# Fitting a minibinder to the sheet of ribosomal protein bS6

An exposed β-sheet poses an awkward chemical problem. Its edge offers backbone hydrogen bonds that demand precise alignment, while its face can mix greasy side chains with charges that are costly to take out of water. The small ribosomal subunit protein bS6 from Chloroflexota presented such a surface to a 64-residue minibinder. Every structure and binding outcome described here was computed, not measured.

Target sequence: MANSDLREYELVFIVQPEMDEQGVAAINDRVGQIVNAQSGSITTTEMWGRRALAYPIGKFFEGQYVLHRFQMLPEAAGEIDRLLRFNENVIRYLLIRTDE

Starting binder: QKFLRENVNELLPPDKENGVLHVSKKFRKYMLEERGVSEKEFFEKMMEVKESKSAEEVLEILEQ

Predicted structure:
Amino acid sequence: MANSDLREYELVFIVQPEMDEQGVAAINDRVGQIVNAQSGSITTTEMWGRRALAYPIGKFFEGQYVLHRFQMLPEAAGEIDRLLRFNENVIRYLLIRTDE
Amino acid sequence: QKFLRENVNELLPPDKENGVLHVSKKFRKYMLEERGVSEKEFFEKMMEVKESKSAEEVLEILEQ
């Protein structure tokens, strides 16, 4: 049953370059859990791999870029924000809501 | 350039409660298709925009 209150989001986050695949997958799983719990679904996940940062962040000059596209209820945006803000292995993130 | 100046205020301030940046489809299309920035560059610019404190800072980022 479709929920008319769902909104479209894009999430990009950058993980410190030395985290292994299992660590990145755990973050992806947590994002998916939050999205699914809020009547949403992940439509796209893109692993861009290790890339140079536009500018250094702390001691890091590179990071592992992950992009998720999904729909979810807007109430969950704060939960996504808290997940990534308090993960010490996430060096930057951005949650975009895309409207008309 | 005129398009950016007319639309920059929609990016400021981001949703402060949740840190969500609201991006219109029109603006996204302009950056990717008319300005021709790559998707990676687009998201990097938006990350800097999220941390900006003024329309002047946003315009500097977008006009790169």
């Amino acid at each position: 049953m479709a929920n008319s209150d769902l909104r479209e989001y894009e999430l990009v986050f950058i993980v410190q370059p030395e985290m292994d695949e299992q660590g990145v997958a755990a973050i992806n799983d947590r994002v998916g859990q939050i999205v699914n719990a809020q009547s949403g679904s992940i439509t796209t996940t893109e692993m861009w791999g290790r890339r140079a940062l536009a500018y250094p962040i702390g001691k890091f000059f590179e990071g592992q870029y992950v992009l998720h596209r999904f729909q979810m209820l807007p109430e969950a945006a704060g939960e996504i924000d808290r997940l990534l803000r308090f993960n010490e292995n996430v060096i930057r993130y951005l949650l975009i809501r895309t409207d008309e | 350039q005129k398009f950016l100046r007319e639309n920059v205020n929609e990016l400021l301030p981001p949703d402060k409660e949740n840190g969500v940046l609201h991006v219109s489809k029109k603006f996204r299309k302009y950056m990717l298709e008319e300005r021709g920035v790559s998707e990676k560059e687009f998201f990097e610019k938006m990350m800097e925009v999220k941390e900006s404190k003024s329309a002047e800072e946003v315009l500097e980022i977008l006009e790169q």

In the starting model, the binder's second strand paired with the target strand running from L95 to D99. Its second helix sat near target E10 and E100, and its third helix lay across target V12, W48, L94 and I96. Each mutant was made from, and compared with, the best design up to that point, called the working design.

## Mutant 1: G19W/H22Y/S24K

All three replacements fell in the binder's pairing strand. H22 had rested against target R97 and hydrogen-bonded to D99, while G19 and S24 only grazed the target.

Predicted binding was greatly reduced, and the starting design stayed. The mutant could not be placed reliably on the target. Three larger side chains may have disturbed the pairing, but none could be singled out.

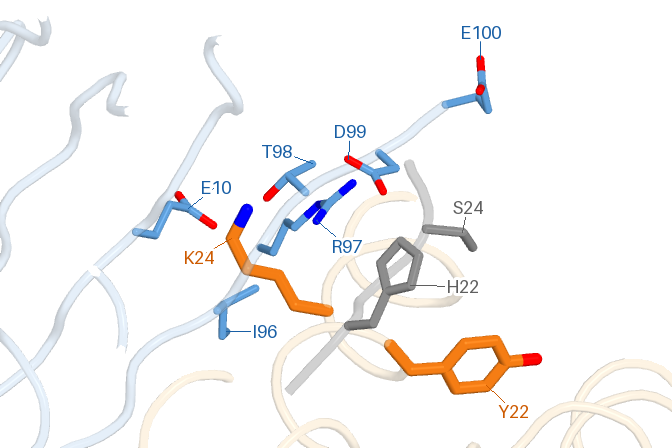
H22Y and S24K overlaid on the earlier pose near target R97, D99 and E100, with old side chains gray, new ones orange and target residues blue. Dashes in these pictures mark polar contacts in a single prediction; the text goes by what most predictions agree on, which may be fewer bonds.

## Mutant 2: P14Y/F43Y/M47F

In the third helix, F43 had covered target E10, V12, W48, L67 and I96, and M47 had touched target V12, I14, R92 and L94. P14, in the first strand, had no lasting contact.

Predicted affinity rose, and this became the working design. Y43 kept its neighbors and added a hydrogen bond to target E10, while F47 also reached target Y93. Binder K50 gained a hydrogen bond to that tyrosine's backbone. Satisfying a carboxylate and broadening the hydrophobic cover could both have helped.

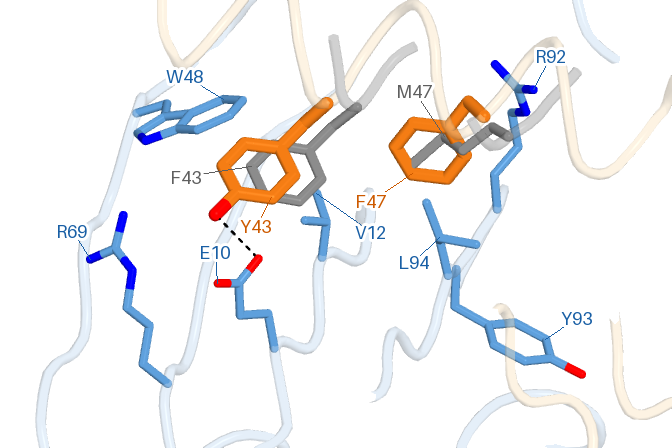
F43Y and M47F with target E10, V12, W48, R92, Y93 and L94.

## Mutant 3: G19F/L21I/F47D

Binder F47 had covered the patch around target V12, I14 and L94. In the strand, L21 had touched target L94 and I96, and G19 had brushed target D81 and L95.

The predicted effect was strongly negative. D47 formed a salt bridge with target R92 but abandoned the rest of the patch, probably a poor exchange. I21 preserved the backbone pairing but lost target I96, and F19 reached target G78 and D81.

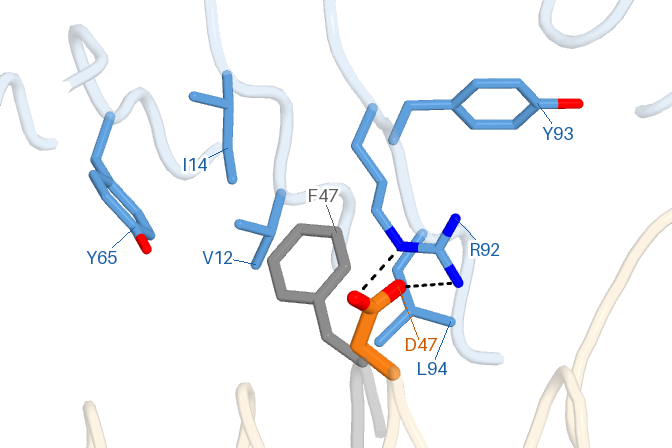
F47D among target V12, I14, R92 and L94.

## Mutant 4: K25I/R28H/E51V

Binder K25, R28 and E51 had formed salt bridges with target E100, E10 and R92, respectively. K25 had also made a backbone hydrogen bond to target D99.

Predicted affinity was lower. I25 and H28 only skimmed the surface, and V51 made no lasting contact. Losing charge pairs around the rim was the likely cost.

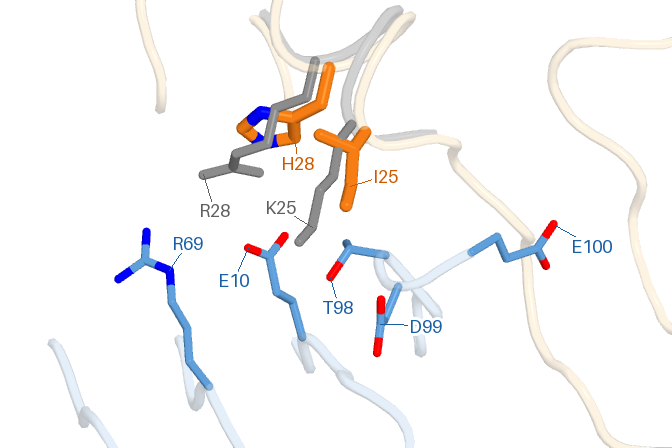
K25I and R28H near target E10, D99 and E100.

## Mutant 5: S24H/E44W/M46I

M46, in the third helix, had leaned on target I96. Binder E44 had only brushed target Y65, as S24 had target D99 and E100.

The combination was computed to be highly unfavorable. W44 gained contact with target A54 and Y65, I46 shifted to target L94, and H24 remained peripheral. A β-branched residue may have suited the helix less well than methionine, though the contacts hardly explained so large a drop.

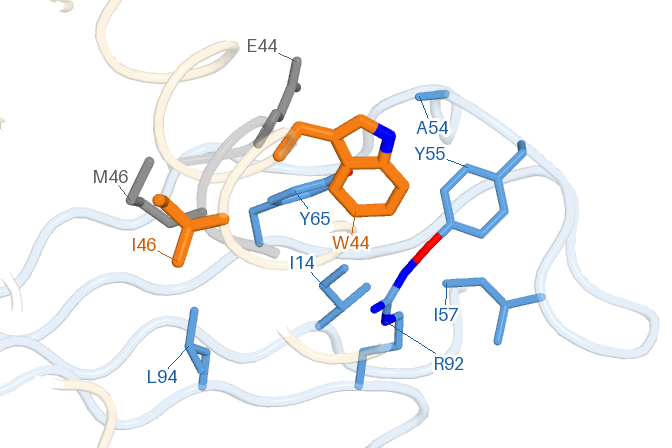
E44W and M46I with target A54, Y65 and L94.

## Mutant 6: G19V/F47K/E48R

Of these binder residues, only F47 had been firmly engaged, on the hydrophobic patch. G19 had lain near target D81, and E48 near target R92.

Predicted affinity fell sharply. K47 hydrogen-bonded to the backbone of target Y93 but left V12 and I14 behind. V19 touched target A77 and D81, and R48 found no partner. Like aspartate, lysine seemed a poor match for the patch.

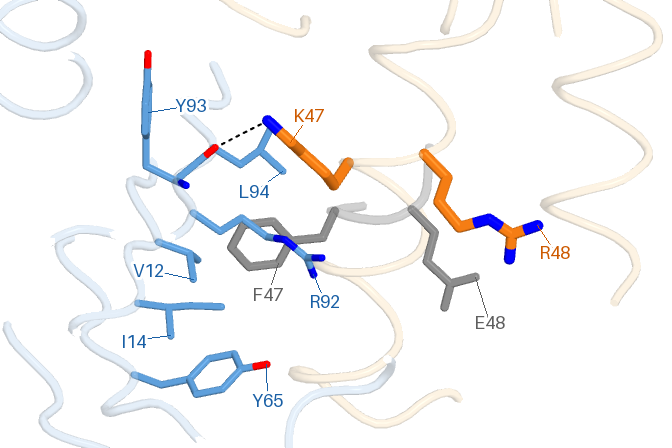
F47K and E48R near target V12, I14, R92 and Y93.

## Mutant 7: G19V/Y43Q/E48N

Binder Y43 had occupied the middle of the sheet face, spanning target E10, V12, W48, L67 and I96. G19 and E48 had made only glancing contacts.

Predicted binding was much reduced, and no dependable binding arrangement emerged. Removal of the central ring was the likeliest cause, since glutamine can hydrogen-bond but offers little nonpolar surface.

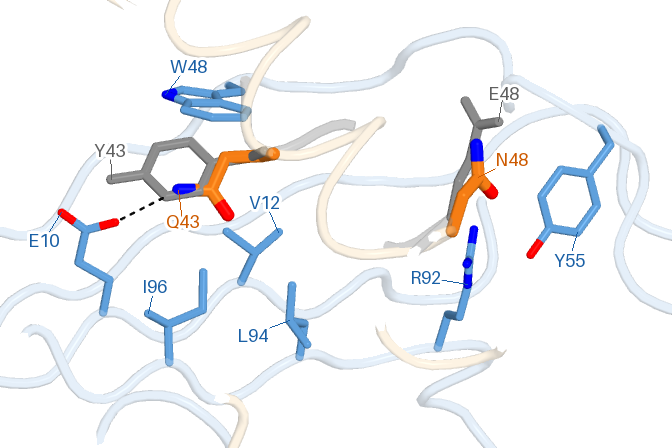
Y43Q and E48N with target E10, V12, W48, R92 and I96.

## Mutant 8: P13H/V20I/K40F

K40, in the third helix, had lain against target W48 and R51, close to the arginine's positive charge. Binder V20 had touched target L95 and R97, while P13 had no regular partner.

Predicted binding was improved, and all three replacements were carried forward. F40 contacted target W48, R51 and Y65, plausibly trading charge repulsion for aromatic packing. I20 touched target A77 and R97, and H13 stayed off the interface. Their separate contributions were not resolved.

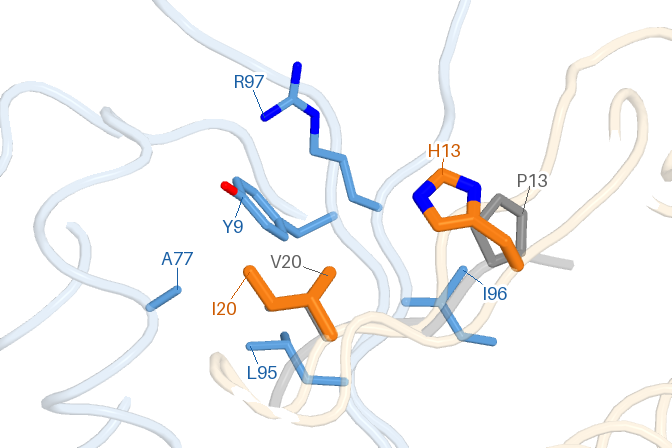
V20I and P13H, with target A77, L95 and R97.

## Mutant 9: G19R/H22Y/S52A

Binder H22 had contacted target R97 and hydrogen-bonded to D99. G19 had grazed target L95, and the binder's loop residue S52 had no lasting contact.

Predicted affinity was far lower, and the complex could not be modelled with confidence. H22Y had now appeared in two such mutants, making it a suspect, although it was never tested alone.

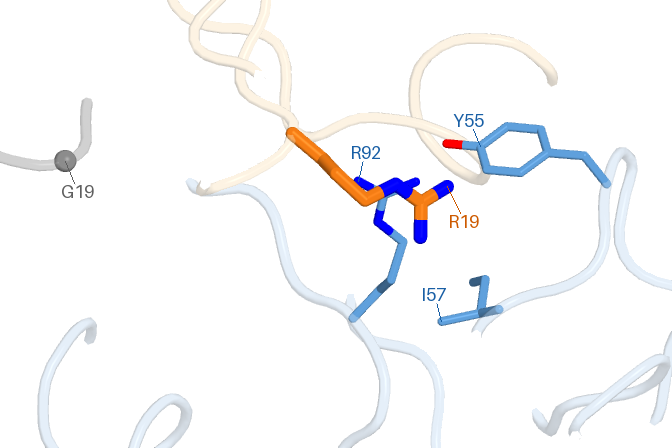
G19R overlaid on the earlier pose, with target Y55, I57 and R92.

## Mutant 10: V23D/S24Y/E51W

Binder V23 had rested on target I96 while its backbone paired with R97 and D99. Binder S24 and E51 had lightly touched target D99 and R92, respectively.

The predicted effect was heavily negative. D23 paired with target E100 instead, Y24 moved onto target E10, I96 and T98, and binder H22 lost its contacts. W51 remained marginal. The strand appeared to have slipped out of register, perhaps because tyrosine covered I96 more readily than aspartate.

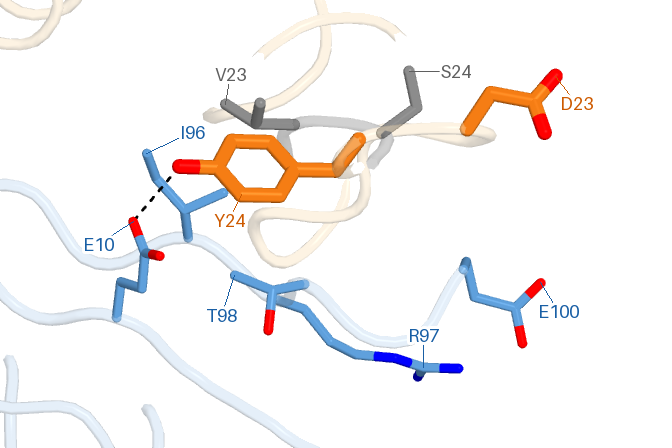
V23D and S24Y near target E10, I96 and E100, with the old binder overlaid on the new pose.

## Mutant 11: I20V/K25R/R28L

In the second helix, K25 had lain along target T98 and E100, and R28 had paired with target E10 near the like-charged R69. Binder I20 had touched target A77 and R97.

Predicted binding was essentially unchanged, so the working design stayed. R25 formed salt bridges with target E8 and E100, L28 settled on target T98, and V20 met target L95 and R97. These gains may have offset the lost bridge to E10.

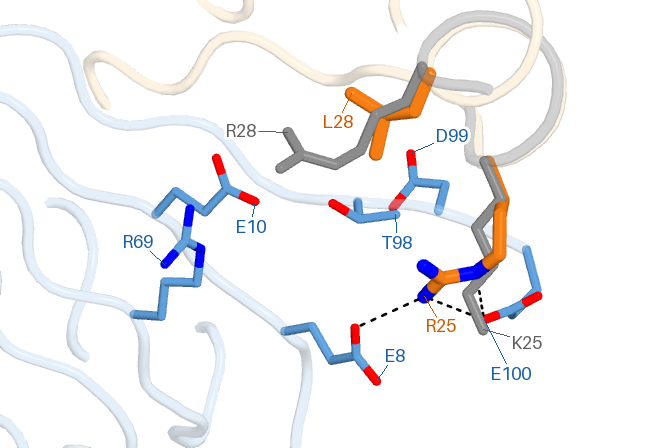
K25R and R28L with target E8, E10, T98 and E100.

## Mutant 12: F40Y/E48G/E51D

Binder F40 had nestled against target W48, R51 and Y65. Further along the helix, E48 had no steady partner and E51 only brushed target R92.

The predicted effect was about neutral, and the replacements were not kept. Y40 retained the ring contacts and hydrogen-bonded to the backbone of target A52, while D51 bridged to target R92. Either ring seemed acceptable, though glycine's low helix propensity may have masked a gain.

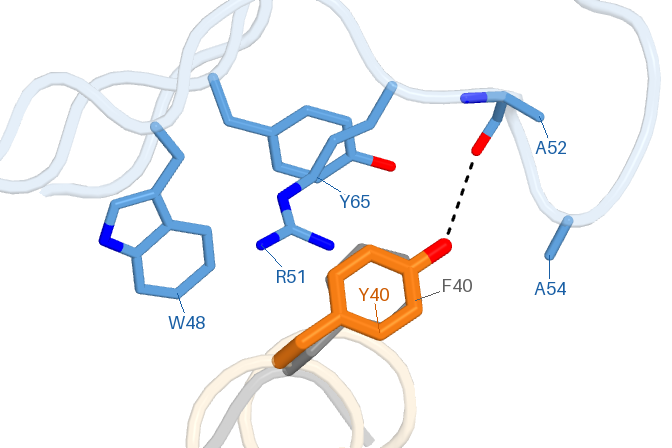
F40Y beside target W48, R51, A52 and Y65.

## Mutant 13: H22R/V23D/Y43F

Binder H22 and Y43 had hydrogen-bonded to target D99 and E10, respectively, and V23 had covered target I96.

Predicted affinity fell steeply. D23 held its backbone pairing this time but again lost I96. R22 bridged to target D99 while sitting near the positive R97, and F43 kept its packing without the hydrogen bond. Each change could have contributed.

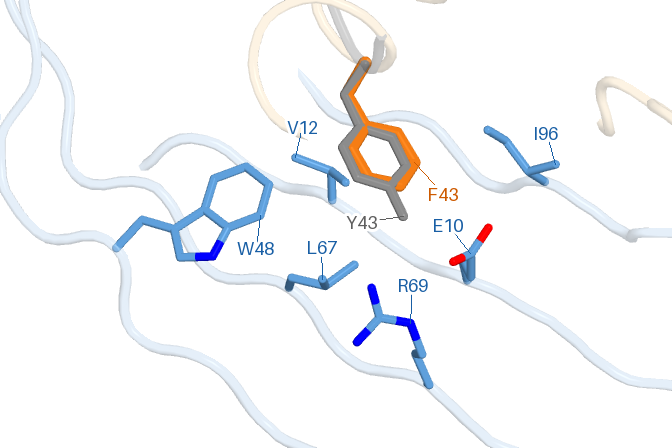
Y43F among target E10, V12, W48, L67 and I96.

## Mutant 14: Q1D/G19R/S54T

G19, early in the pairing strand, had only skimmed target L95. The binder's loop residues Q1 and S54 had no lasting contacts.

This set was computed to be favorable and became the working design. R19 reached target D81 and R85 on a helix, forming a salt bridge with the aspartate despite the neighboring positive charge. Binder I20 loosened its contacts. Because D1 and T54 stayed off the interface, the new bridge was the most plausible explanation.

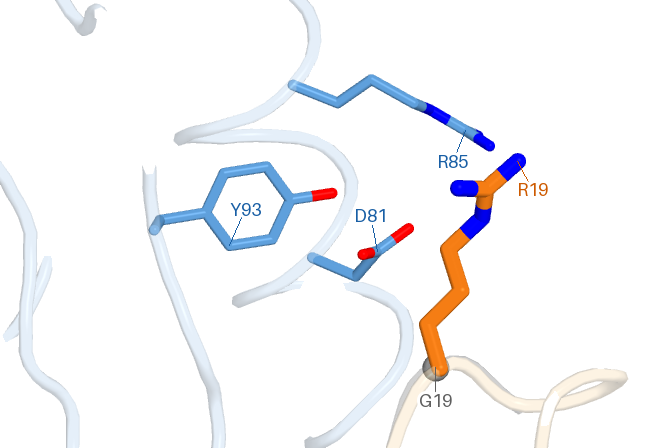
G19R with target D81, R85 and Y93.

## Mutant 15: V8L/E39K/F47L

Binder E39 had paired with target R69 while lying near the acidic E46. F47 had covered the target's hydrophobic patch, and V8, in the binder's first helix, had no regular contact.

Predicted affinity held about level, leaving the working design in place. K39 swapped partners, bridging to target E46 while facing the like charge of R69. L47 lost target I14 but kept V12, R92 and Y93, suggesting that another sizable hydrophobic residue could serve. L8 remained uninvolved.

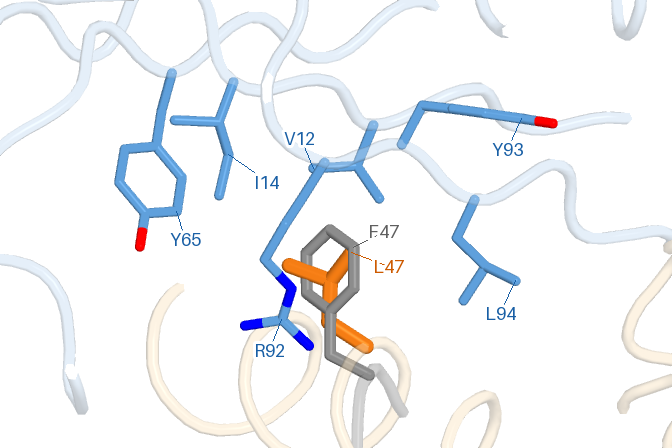
F47L near target V12, I14, R92 and Y93.

## Mutant 16: R28D/F40Q/M46V

Binder R28 had bridged to target E10, F40 had met target W48, R51 and Y65, and M46 had touched target I96.

Predicted binding was severely reduced. Q40 retained only W48, while D28 and V46 scarcely reached the target. The smaller side chains probably surrendered too much packing along with the salt bridge.

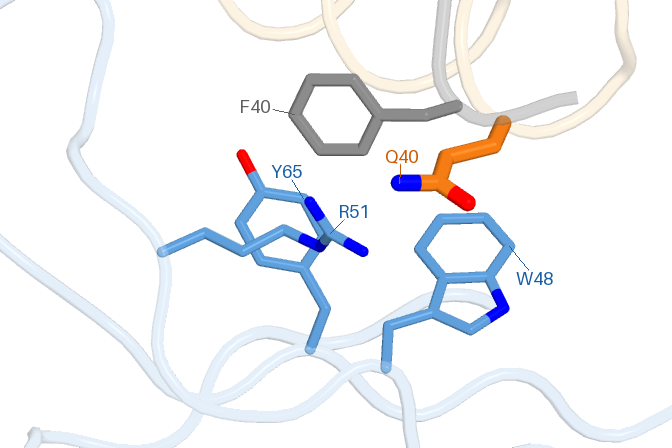
F40Q beside target W48, R51 and Y65.

## Mutant 17: R19G/I20V/H22F

Along the binder's strand, R19 had bridged to target D81, I20 had made only light contacts, and H22 had hydrogen-bonded to target D99.

The predicted effect was negative. V20 rested on target L95 and R97, and F22 still touched R97, but the links to both aspartates disappeared. Their loss likely outweighed the added packing.

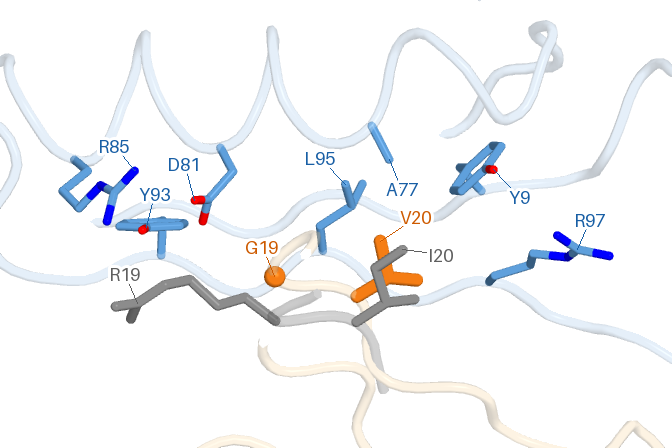
R19G and I20V with target D81, R85, L95 and R97.

## Mutant 18: R28E/E39F/E44R

Binder R28 and E39 had formed salt bridges with target E10 and R69, respectively, and E44 had hydrogen-bonded to target Y65.

Predicted affinity fell. E28 put a negative charge beside target E10, F39 merely grazed target W48 and R69, and R44 found no steady partner. New salt bridges from binder K25 and E51 apparently did not compensate.

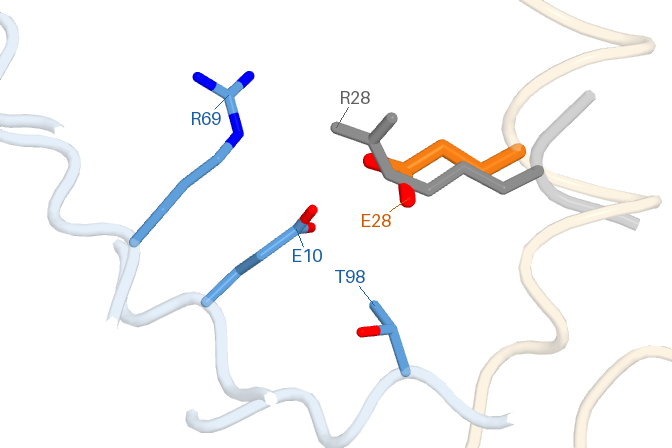
R28E near target E10, R69 and T98.

## Mutant 19: I20K/M46R/F47T

Binder M46 and F47 had together covered target V12, I14, L94 and I96, while I20 had sat loosely near target A77, L95 and R97.

These replacements were computed to be very unfavorable, and no trustworthy placement was found. Putting charged and polar groups over the sheet's hydrophobic face was the probable cause.

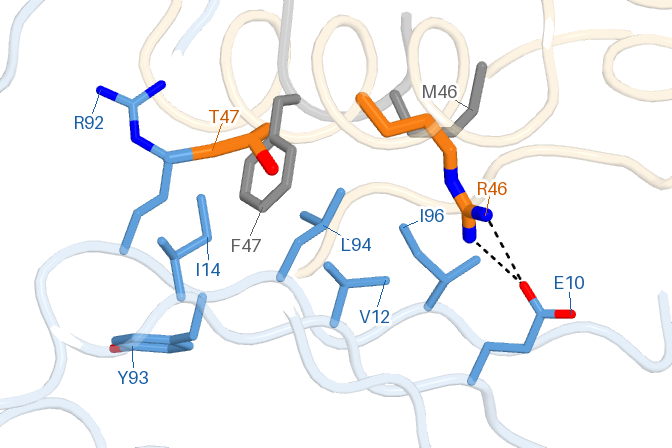
F47T and M46R with target V12, I14, L94 and I96.

## What this target wants from a binder

The best design overall was mutant 14, with predicted binding greatly improved over the start. It carried P14Y/F43Y/M47F, P13H/V20I/K40F and Q1D/G19R/S54T.

Final binder: DKFLRENVNELLHYDKENRILHVSKKFRKYMLEERGVSEFEFYEKMFEVKESKTAEEVLEILEQ

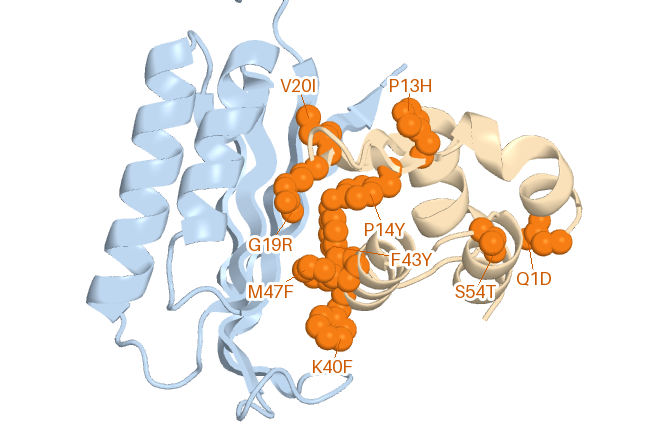
The final complex, with the target pale blue, the binder pale orange and side chains that differ from the start as orange spheres.

Because replacements always came in groups, the preferences at single positions remain inferences. The predictions favored a binder strand paired with target L95, R97 and D99, with hydrophobic L21 and V23 over target L94 and I96. They also favored polar side chains along that strand, with H22 reaching target D99 and R19 reaching target D81.

On the sheet face, the predictions favored large, mostly nonpolar side chains from the binder's third helix. These were an aromatic ring at 40 against target W48, R51 and Y65, a tyrosine at 43 that both packed and bonded to target E10, methionine at 46 on target I96, and phenylalanine or leucine at 47. At the rim, basic residues at binder positions 25 and 28 suited target E100 and E10, although leucine at 28 was tolerated alongside R25, and position 39 accepted either charge.

The predictions disfavored mutants with charged or small polar residues at binder position 47, glutamine at 40 or 43, aspartate at 23, an acid at 28, tyrosine at 22, or a β-branched or charged residue at 46. Overall, they favored adding polar contacts only where the strand pairing and hydrophobic cover stayed intact.